Mutations in a nanobody modelled against a DUF2835 protein

The target is a DUF2835 domain-containing protein from Alteromonadales.

Target sequence: MQTEFYINLSYQQMLPYYQGSLQHVEVRDRLGRVLHIHARHFRSYFSPSGIQGLFRIQLSENGEFLSLQRISS

Starting nanobody (numbered sequentially, like the target): QVQLVESGGGLVQAGGSLRLSCAVSGRTSSIVAVGWFRQAPGKEREFVAGISWSGRNTYVADSAKGRFTISRDNAKNSVYLQMDSLKPEDTALYYCAAIKLNGLVQLNRESQYDYWGQGTQVTVSS

Predicted starting complex, target first:
Amino acid sequence: MQTEFYINLSYQQMLPYYQGSLQHVEVRDRLGRVLHIHARHFRSYFSPSGIQGLFRIQLSENGEFLSLQRISS
Amino acid sequence: QVQLVESGGGLVQAGGSLRLSCAVSGRTSSIVAVGWFRQAPGKEREFVAGISWSGRNTYVADSAKGRFTISRDNAKNSVYLQMDSLKPEDTALYYCAAIKLNGLVQLNRESQYDYWGQGTQVTVSS
């Protein structure tokens, strides 16, 4: 199954995830459900501008993370 | 490897209160949520309350709303279930459990809980 969520983190807000002091990004999808995504899955999206975009996540039947893709900025 | 140890159970009169504790040890950095479940004799195990490891999200089962409160101390690897206005139907073996799932977390979904404690008995007399 899949769902989508929006992220808008400034560089300063992103730094704890880059540095490892926060391990999970907690976001709500469009249905208000809570996603816990390990920060390592955002590594390719870290930038000097932080992290922005609409993301699509693929999940198993049990809600486990399968893949993550930015689908728009 | 995560271990959970419940404590604080006991015998209490109806209308009384108990506070259950769940001590979480081991690789706690892998934990994203903790929940309490209970099982009365002859019944299926049921969800009572859950909390995200950050403390930001809680969910309490309808049978416990207004009477039970789940909390976590940020400085401790412990989760608490404050049980007030106890009734005889609250008599059960209470388990704490933890989710390591990376993805969509549903605090009341028993199948998402990877680690389980041994349980602590709560007995509410009339």
């Amino acid at each position: 199954m899949q769902t989508e969520f929006y992220i808008n983190l400034s560089y300063q807000q992103m730094l704890p995830y880059y540095q490892g002091s926060l391990q999970h990004v907690e976001v709500r999808d469009r249905l208000g459900r809570v996603l816990h995504i390990h920060a390592r899955h955002f590594r390719s999206y870290f930038s000097p501008s932080g992290i922005q975009g609409l993301f699509r996540i693929q999940l198993s039947e049990n809600g486990e993370f399968l893949s993550l893709q930015r689908i728009s900025s | 490897q995560v271990q959970l140890v419940e404590s604080g159970g006991g015998l209490v009169q109806a209308g009384g209160s108990l506070r259950l504790s769940c001590a979480v040890s081991g690789r706690t950095s892998s934990i994203v949520a903790v929940g309490w479940f209970r099982q009365a004799p002859g019944k299926e195990r049921e969800f009572v309350a859950g909390i995200s490891w950050s403390g930001r999200n809680t969910y309490v089962a309808d049978s416990a709303k207004g009477r039970f409160t789940i909390s976590r101390d940020n400085a401790k690897n412990s989760v608490y279930l404050q049980m007030d206005s106890l009734k005889p139907e609250d008599t059960a073996l209470y388990y704490c459990a933890a989710i390591k799932l990376n993805g969509l977390v549903q605090l009341n979904r028993e199948s998402q809980y990877d680690y389980w404690g041994q349980g602590t008995q709560v007995t509410v007399s009339s």

All structures and binding effects here are computed, and would need confirming by experiment.

1. The first design is N102K/R109K, both in the binder's CDR3. N102 packs against target I37 and F65 and hydrogen-bonds to H41 and the backbones of H38 and F65, while R109 bonds to the E61 backbone and touches N62. The pair is predicted to impair binding, so the starting design remains the parent. No reliable pose emerges. Lysine may be a poor substitute for the short amide at 102, though either mutation could be responsible.

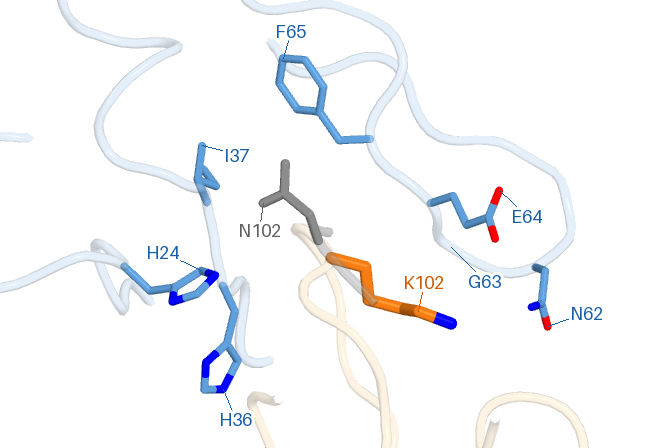
N102K overlaid on the parent's pose near target H36, I37 and F65, with the old side chain gray, the new one orange and target residues blue. Here and below, any dashes link polar atoms that lie close in one sampled model; the text follows the consensus of the predictions, so the two can differ.

2. L101P/G103Y alters CDR3 where L101 rests on target G63 and E64, and G103 makes a backbone hydrogen bond with H36. Predicted binding is impaired, and the parent is kept. The model cannot place this design with confidence. Proline could constrain the loop, or tyrosine could be too large for the space beside the target strand.

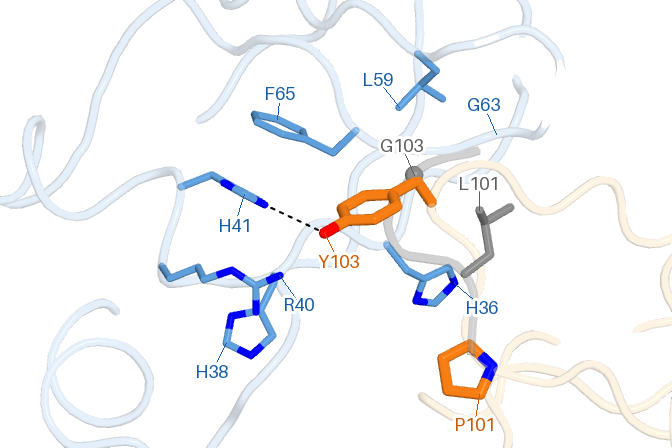
L101P/G103Y near target H36, L59, G63 and F65.

3. T58S/Q106E changes a CDR2 residue and a CDR3 residue, neither in steady contact with the target. Together they are predicted to improve binding, and this design becomes the parent. The new side chains make no steady contact either, so the contacts do not explain the gain.

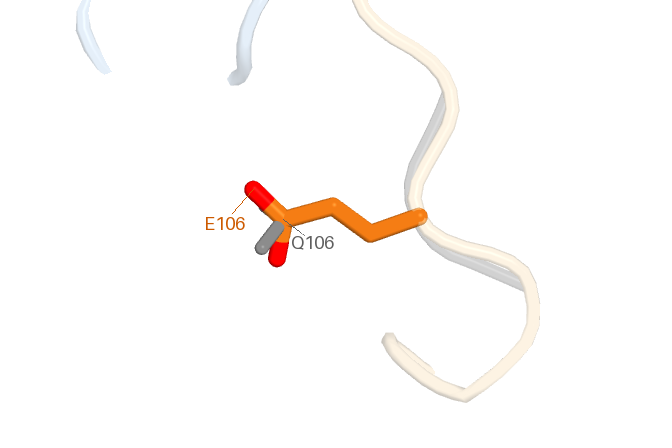
Q106E, with no target residue close enough to be drawn.

4. L101V/G103V replaces the leucine lying on target G63 and E64 and the glycine bonded to the H36 backbone. The design is predicted to improve binding, and both mutations are carried forward. V101 has no steady contact, but V103 keeps the H36 bond, adds a backbone bond with G63 and packs against L59 and F65. In CDR2, S52 gains a hydrogen bond to target E26, and R56 bonds to Y17 and the H24 backbone. Binder V32 leaves H24, and N102 loses H38 and H41. Covering the hydrophobic patch at L59 and F65 plausibly helps, although neither mutation is isolated.

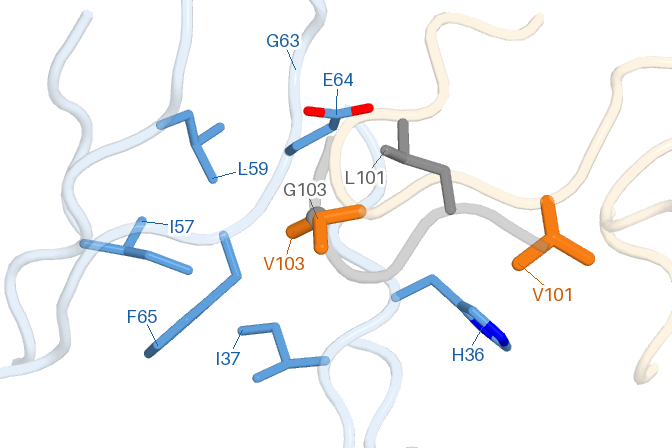
L101V/G103V beside target H36, L59, G63 and F65.

5. In R56N/L104F, the outgoing CDR2 arginine forms a salt bridge with target E26 and bonds to Y17 and H24. The CDR3 leucine packs on target M1, R33 and G63 and shares a backbone bond with G63. The prediction is a large impairment of binding, and both mutations are dropped. The complex has no dependable pose. Asparagine removes the salt bridge and phenylalanine puts a rigid ring in leucine's place, but their effects cannot be separated.

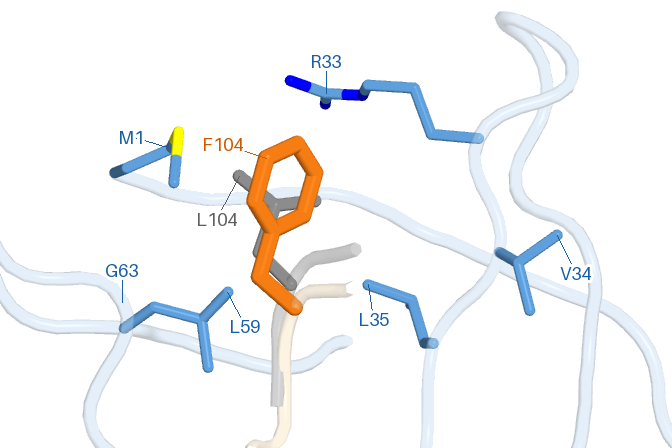
L104F among target M1, R33, L35 and G63.

6. V103W acts alone on the CDR3 residue that packs against target L59 and F65 and bonds to the H36 and G63 backbones. It is predicted to impair binding severely, so valine stays. The model finds no convincing arrangement. The indole probably cannot fit while the main chain lies close enough to pair with the target, which suggests that room at 103 is limited.

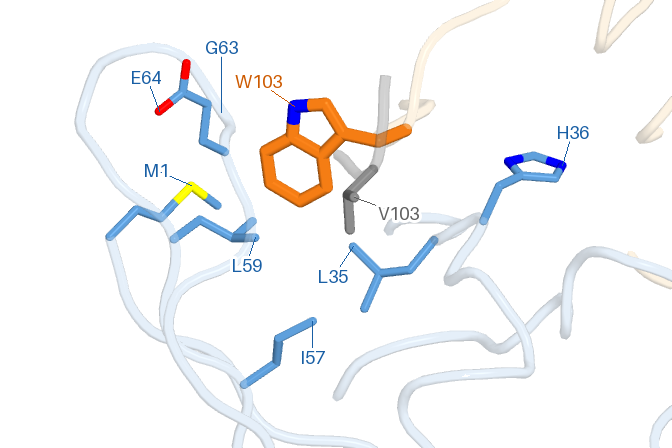
V103W near target L35, H36, L59 and G63.

7. L104M/L107K replaces CDR3 leucines: L104 touches target M1, R33 and G63, and L107 touches V34. Binding is predicted to be greatly impaired, leaving the parent unchanged. No pose is well supported. Methionine keeps the hydrophobicity but not the branched shape of leucine, while lysine brings a charge to a nonpolar contact. Either could loosen the loop's fit.

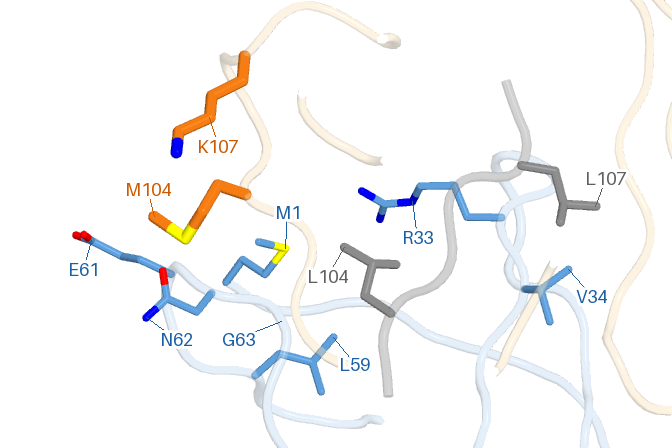
L104M/L107K overlaid on the parent's pose near target M1, R33, V34 and G63.

8. The next design is S58L/V105I. In the parent, the backbone of CDR2 S58 bonds to target R28, and CDR3 V105 both packs on V34 and pairs with its backbone. These mutations are predicted to impair binding and are not kept. Both positions retain their contacts, and I105 also reaches target H36. However, L104 loses its backbone bond with G63 and L107 leaves V34. The added bulk may shift the loop, costing more than the new contact returns.

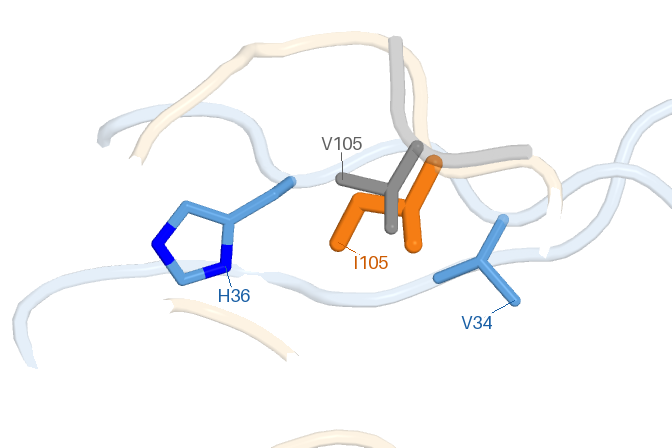
V105I against target V34 and H36.

9. Y59W/N102D changes a CDR2 tyrosine that only grazes target R28, and the CDR3 asparagine that now bonds to the N62 backbone and packs on G63. A severe impairment of binding is predicted, and the parent stands. The binder's placement is uncertain. Aspartate cannot donate a side-chain hydrogen bond to a backbone carbonyl and brings negative charge near target E64, though the larger ring at 59 may also contribute.

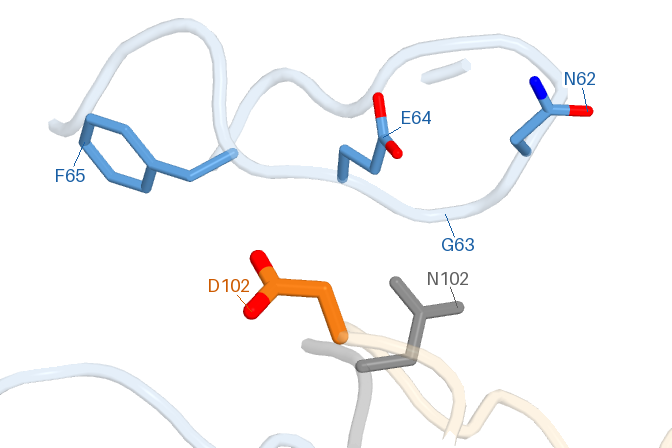
N102D overlaid on the parent's pose beside target N62, G63, E64 and F65.

10. Y59F/L104V removes the hydroxyl from the tyrosine at the edge of target R28 and shortens the leucine that meets M1, R33 and G63. This pair is predicted to impair binding greatly and is discarded. F59 still brushes R28. V104 packs on target M1, R33 and L35 but loses G63, including the backbone bond. N102 also lets go of N62 and G63, and V103 loses its G63 bond. The pattern suggests that leucine at 104 helps hold CDR3 against this target loop, although Y59F is not tested separately.

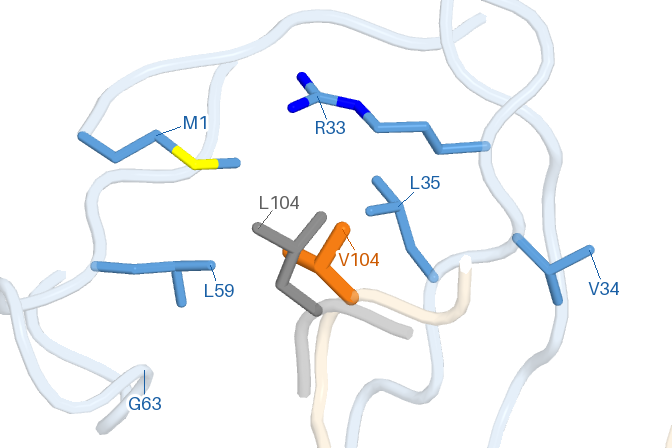
L104V among target M1, R33, L35 and G63.

11. S52I/S58E targets CDR2, where S52 hydrogen-bonds to target E26 and the S58 backbone bonds to R28. Predicted binding is strongly impaired, so both serines remain. The model does not settle on a pose. Isoleucine has no hydroxyl to offer E26, and the new glutamate adds negative charge in the same region, either of which could weaken the polar contacts.

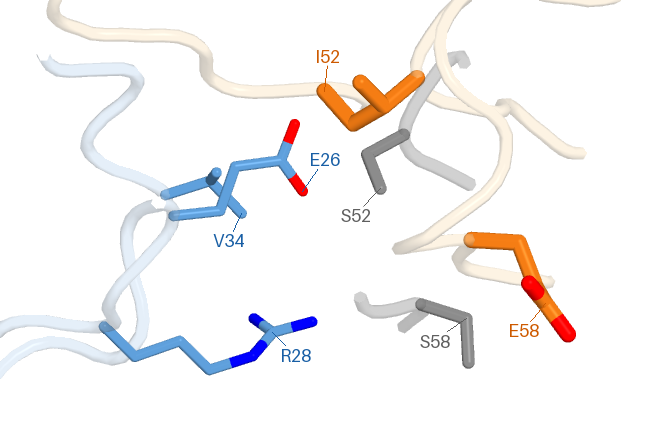
S52I/S58E near target E26, R28 and V34.

12. V103A trims the side chain that touches target L59 and F65, at the position whose backbone bonds with H36 and G63. This single mutation is predicted to improve binding and gives the new parent. A103 keeps both backbone bonds and packs on target E64 and F65, while L104 moves from M1 to L59. A methyl group seems enough here: it still reaches F65 and may leave room for the neighbouring leucine to cover L59.

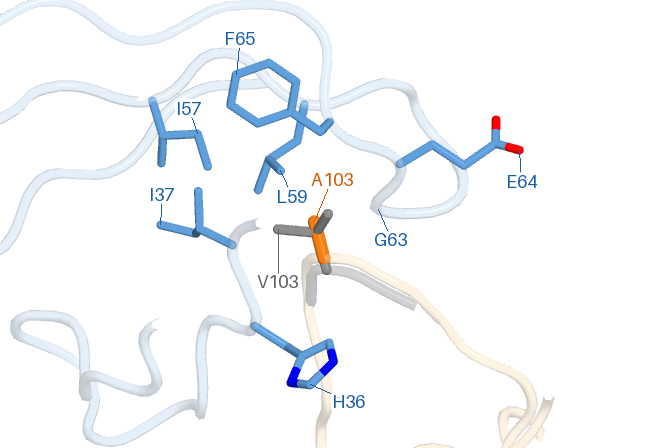
V103A beside target H36, L59, E64 and F65.

13. N102D/L104V alters the residues flanking A103. N102 bonds to the backbones of target N62 and G63, while L104 packs on R33, L59 and G63 and pairs with the G63 backbone. The combination is predicted to impair binding heavily, and neither mutation is retained. No trustworthy pose results. As in designs 9 and 10, the missing amide donor or the shorter hydrophobic side chain may release the target loop.

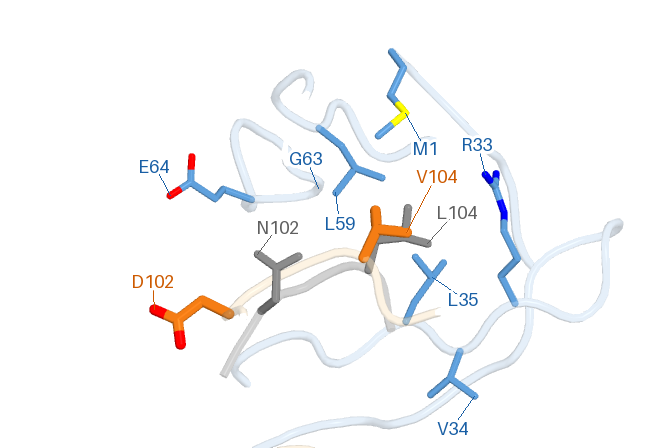
N102D/L104V overlaid on the parent's pose near target R33, L59, G63 and E64.

14. S54R replaces a CDR2 serine that hydrogen-bonds to target E26. The model predicts that it greatly impairs binding, so serine is kept. Despite its complementary charge, R54 makes no steady target contact. R56 gains a backbone bond to E26 but loses its packing there and its bonds to Y17 and H24, while N102 gains a bond to the E64 backbone. Arginine is probably too long to engage a carboxylate that sits within reach of a serine.

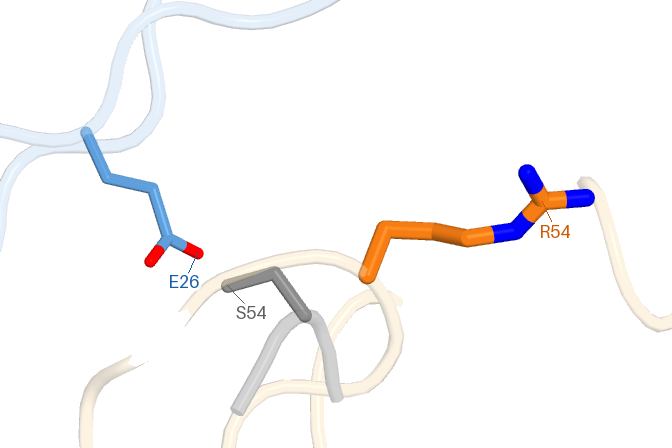
S54R near target E26.

15. In S52D/N57D, both original CDR2 residues hydrogen-bond to target E26, and N57 also bonds to R28 and packs on V34. Binding is predicted to be severely impaired, and the parent is unchanged. The design lacks a credible pose. Replacing hydrogen-bond donors with carboxylates beside E26 probably creates repulsion that any attraction to R28 cannot offset.

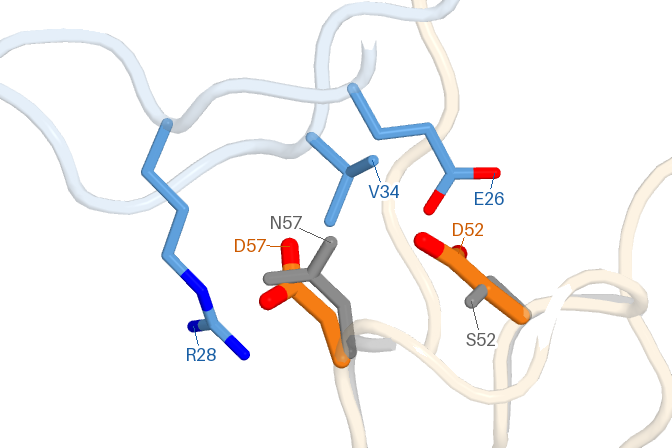
S52D/N57D overlaid on the parent's pose near target E26, R28 and V34.

16. L104S changes only the CDR3 leucine that lies against target R33, L59 and G63. It is predicted to impair binding greatly, and leucine stays. No reliable complex is modelled. Serine could in principle make the same backbone bond with G63, so the loss points to the side chain, which probably anchors the loop by covering L59 and the aliphatic part of R33.

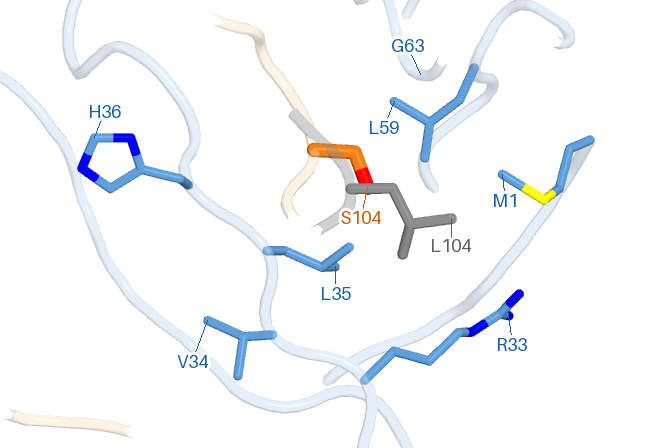
L104S among target R33, L35, L59 and G63.

17. R56A/L104Q removes the arginine that engages target E26, Y17 and H24, along with the leucine on R33, L59 and G63. A large impairment of binding is again predicted, and the design is set aside. Its pose is unresolved. Glutamine is close to leucine in size but polar, so the result fits a need for hydrophobic packing at 104. The share due to R56A is unknown.

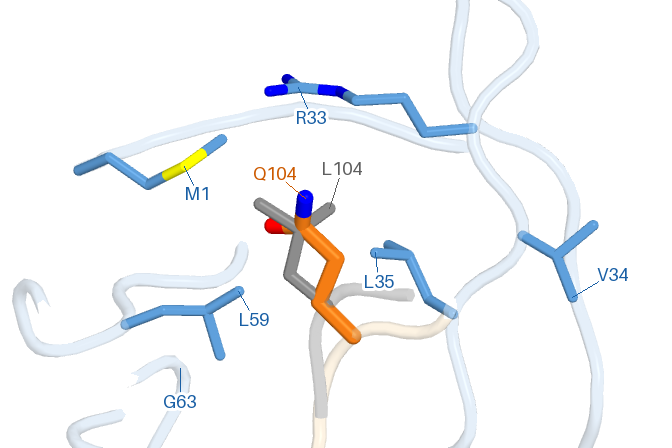
L104Q among target R33, L35, L59 and G63.

18. R56L/Q112S replaces the same CDR2 arginine, with its salt bridge to target E26 and bonds to Y17 and H24, and a CDR3 glutamine that no longer has a steady contact. The pair is predicted to improve binding and becomes the parent. L56 only skims E26, S112 makes no steady contact, and N57 gains packing against target R28. The contacts explain little of the gain, and neither mutation can be credited alone. The salt bridge appears dispensable, which makes position 104 the likelier cause in designs 5 and 17.

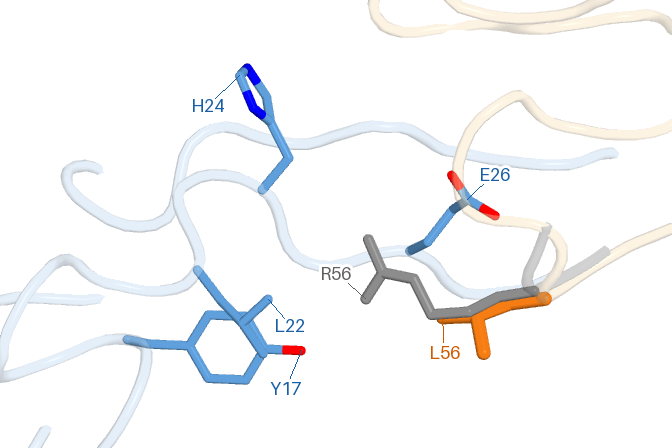
R56L near target Y17, H24 and E26.

19. N57P/A103V changes the CDR2 asparagine that bonds to target E26 and R28 and packs on R28 and V34, and the CDR3 alanine that touches F65. These mutations are predicted to impair binding strongly, and the parent is retained. P57 keeps only the V34 contact. V103 preserves the backbone bonds and reaches L59 again, while L104 returns from L59 to M1. This reverses the rearrangement of design 12, and the lost hydrogen bonds at 57 probably add to the cost.

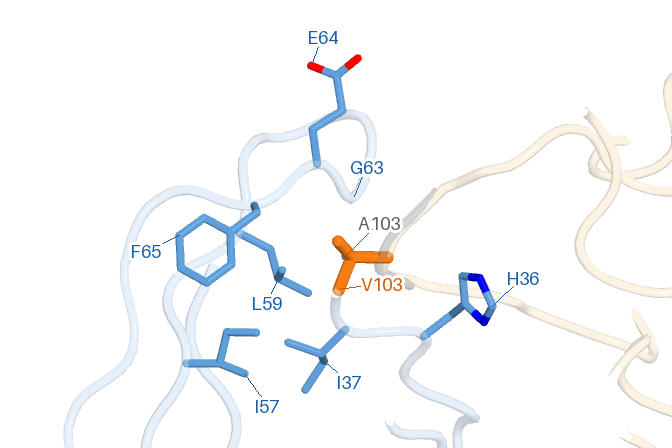
A103V beside target H36, L59, G63 and F65.

Design 18 is the best overall. It carries R56L/T58S/L101V/G103A/Q106E/Q112S, has a confidently modelled interface and is predicted to bind far better than the starting nanobody.

Final sequence: QVQLVESGGGLVQAGGSLRLSCAVSGRTSSIVAVGWFRQAPGKEREFVAGISWSGLNSYVADSAKGRFTISRDNAKNSVYLQMDSLKPEDTALYYCAAIKVNALVELNRESSYDYWGQGTQVTVSS

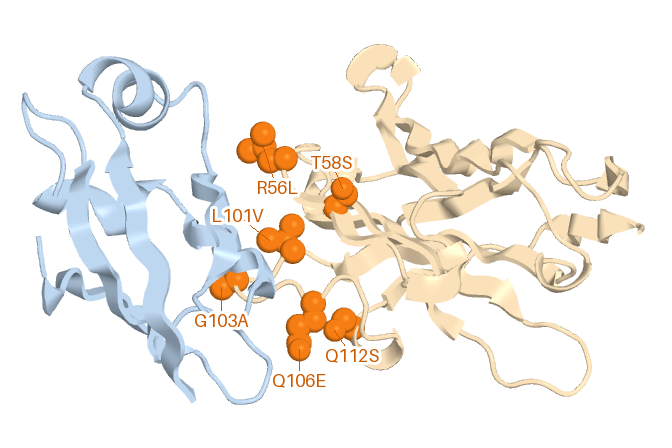
The whole final complex, with the target pale blue, the binder pale orange and side chains that differ from the start as orange spheres.

Against this target, the predictions favor a CDR3 whose backbone, at positions 103 to 105, pairs with the target strand at V34 and H36 and with the loop at G63. Position 103 does best with a small side chain against F65: alanine is preferred to valine, and tryptophan is strongly disfavored. Position 104 favors leucine over target R33, L59 and G63. Every design that replaces it fares much worse, although only serine is tested alone. Asparagine at 102 bonds to the target backbone from N62 to E64, and V105 and L107 pack on V34. Designs with a charge at 102 or 107, or isoleucine at 105, are predicted to bind less well, each with a second mutation present. Binder V32 on H36 and E106 on R33 add further packing.

In CDR2, the predictions favor short, neutral hydrogen-bond donors around target E26, namely S52, S54 and N57, with N57 and the S58 backbone also engaging R28. Position 56 need not supply a salt bridge. They argue against arginine at 54, against acidic or nonpolar replacements for the donors at 52 and 57, and against changes that pull CDR3 away from target G63.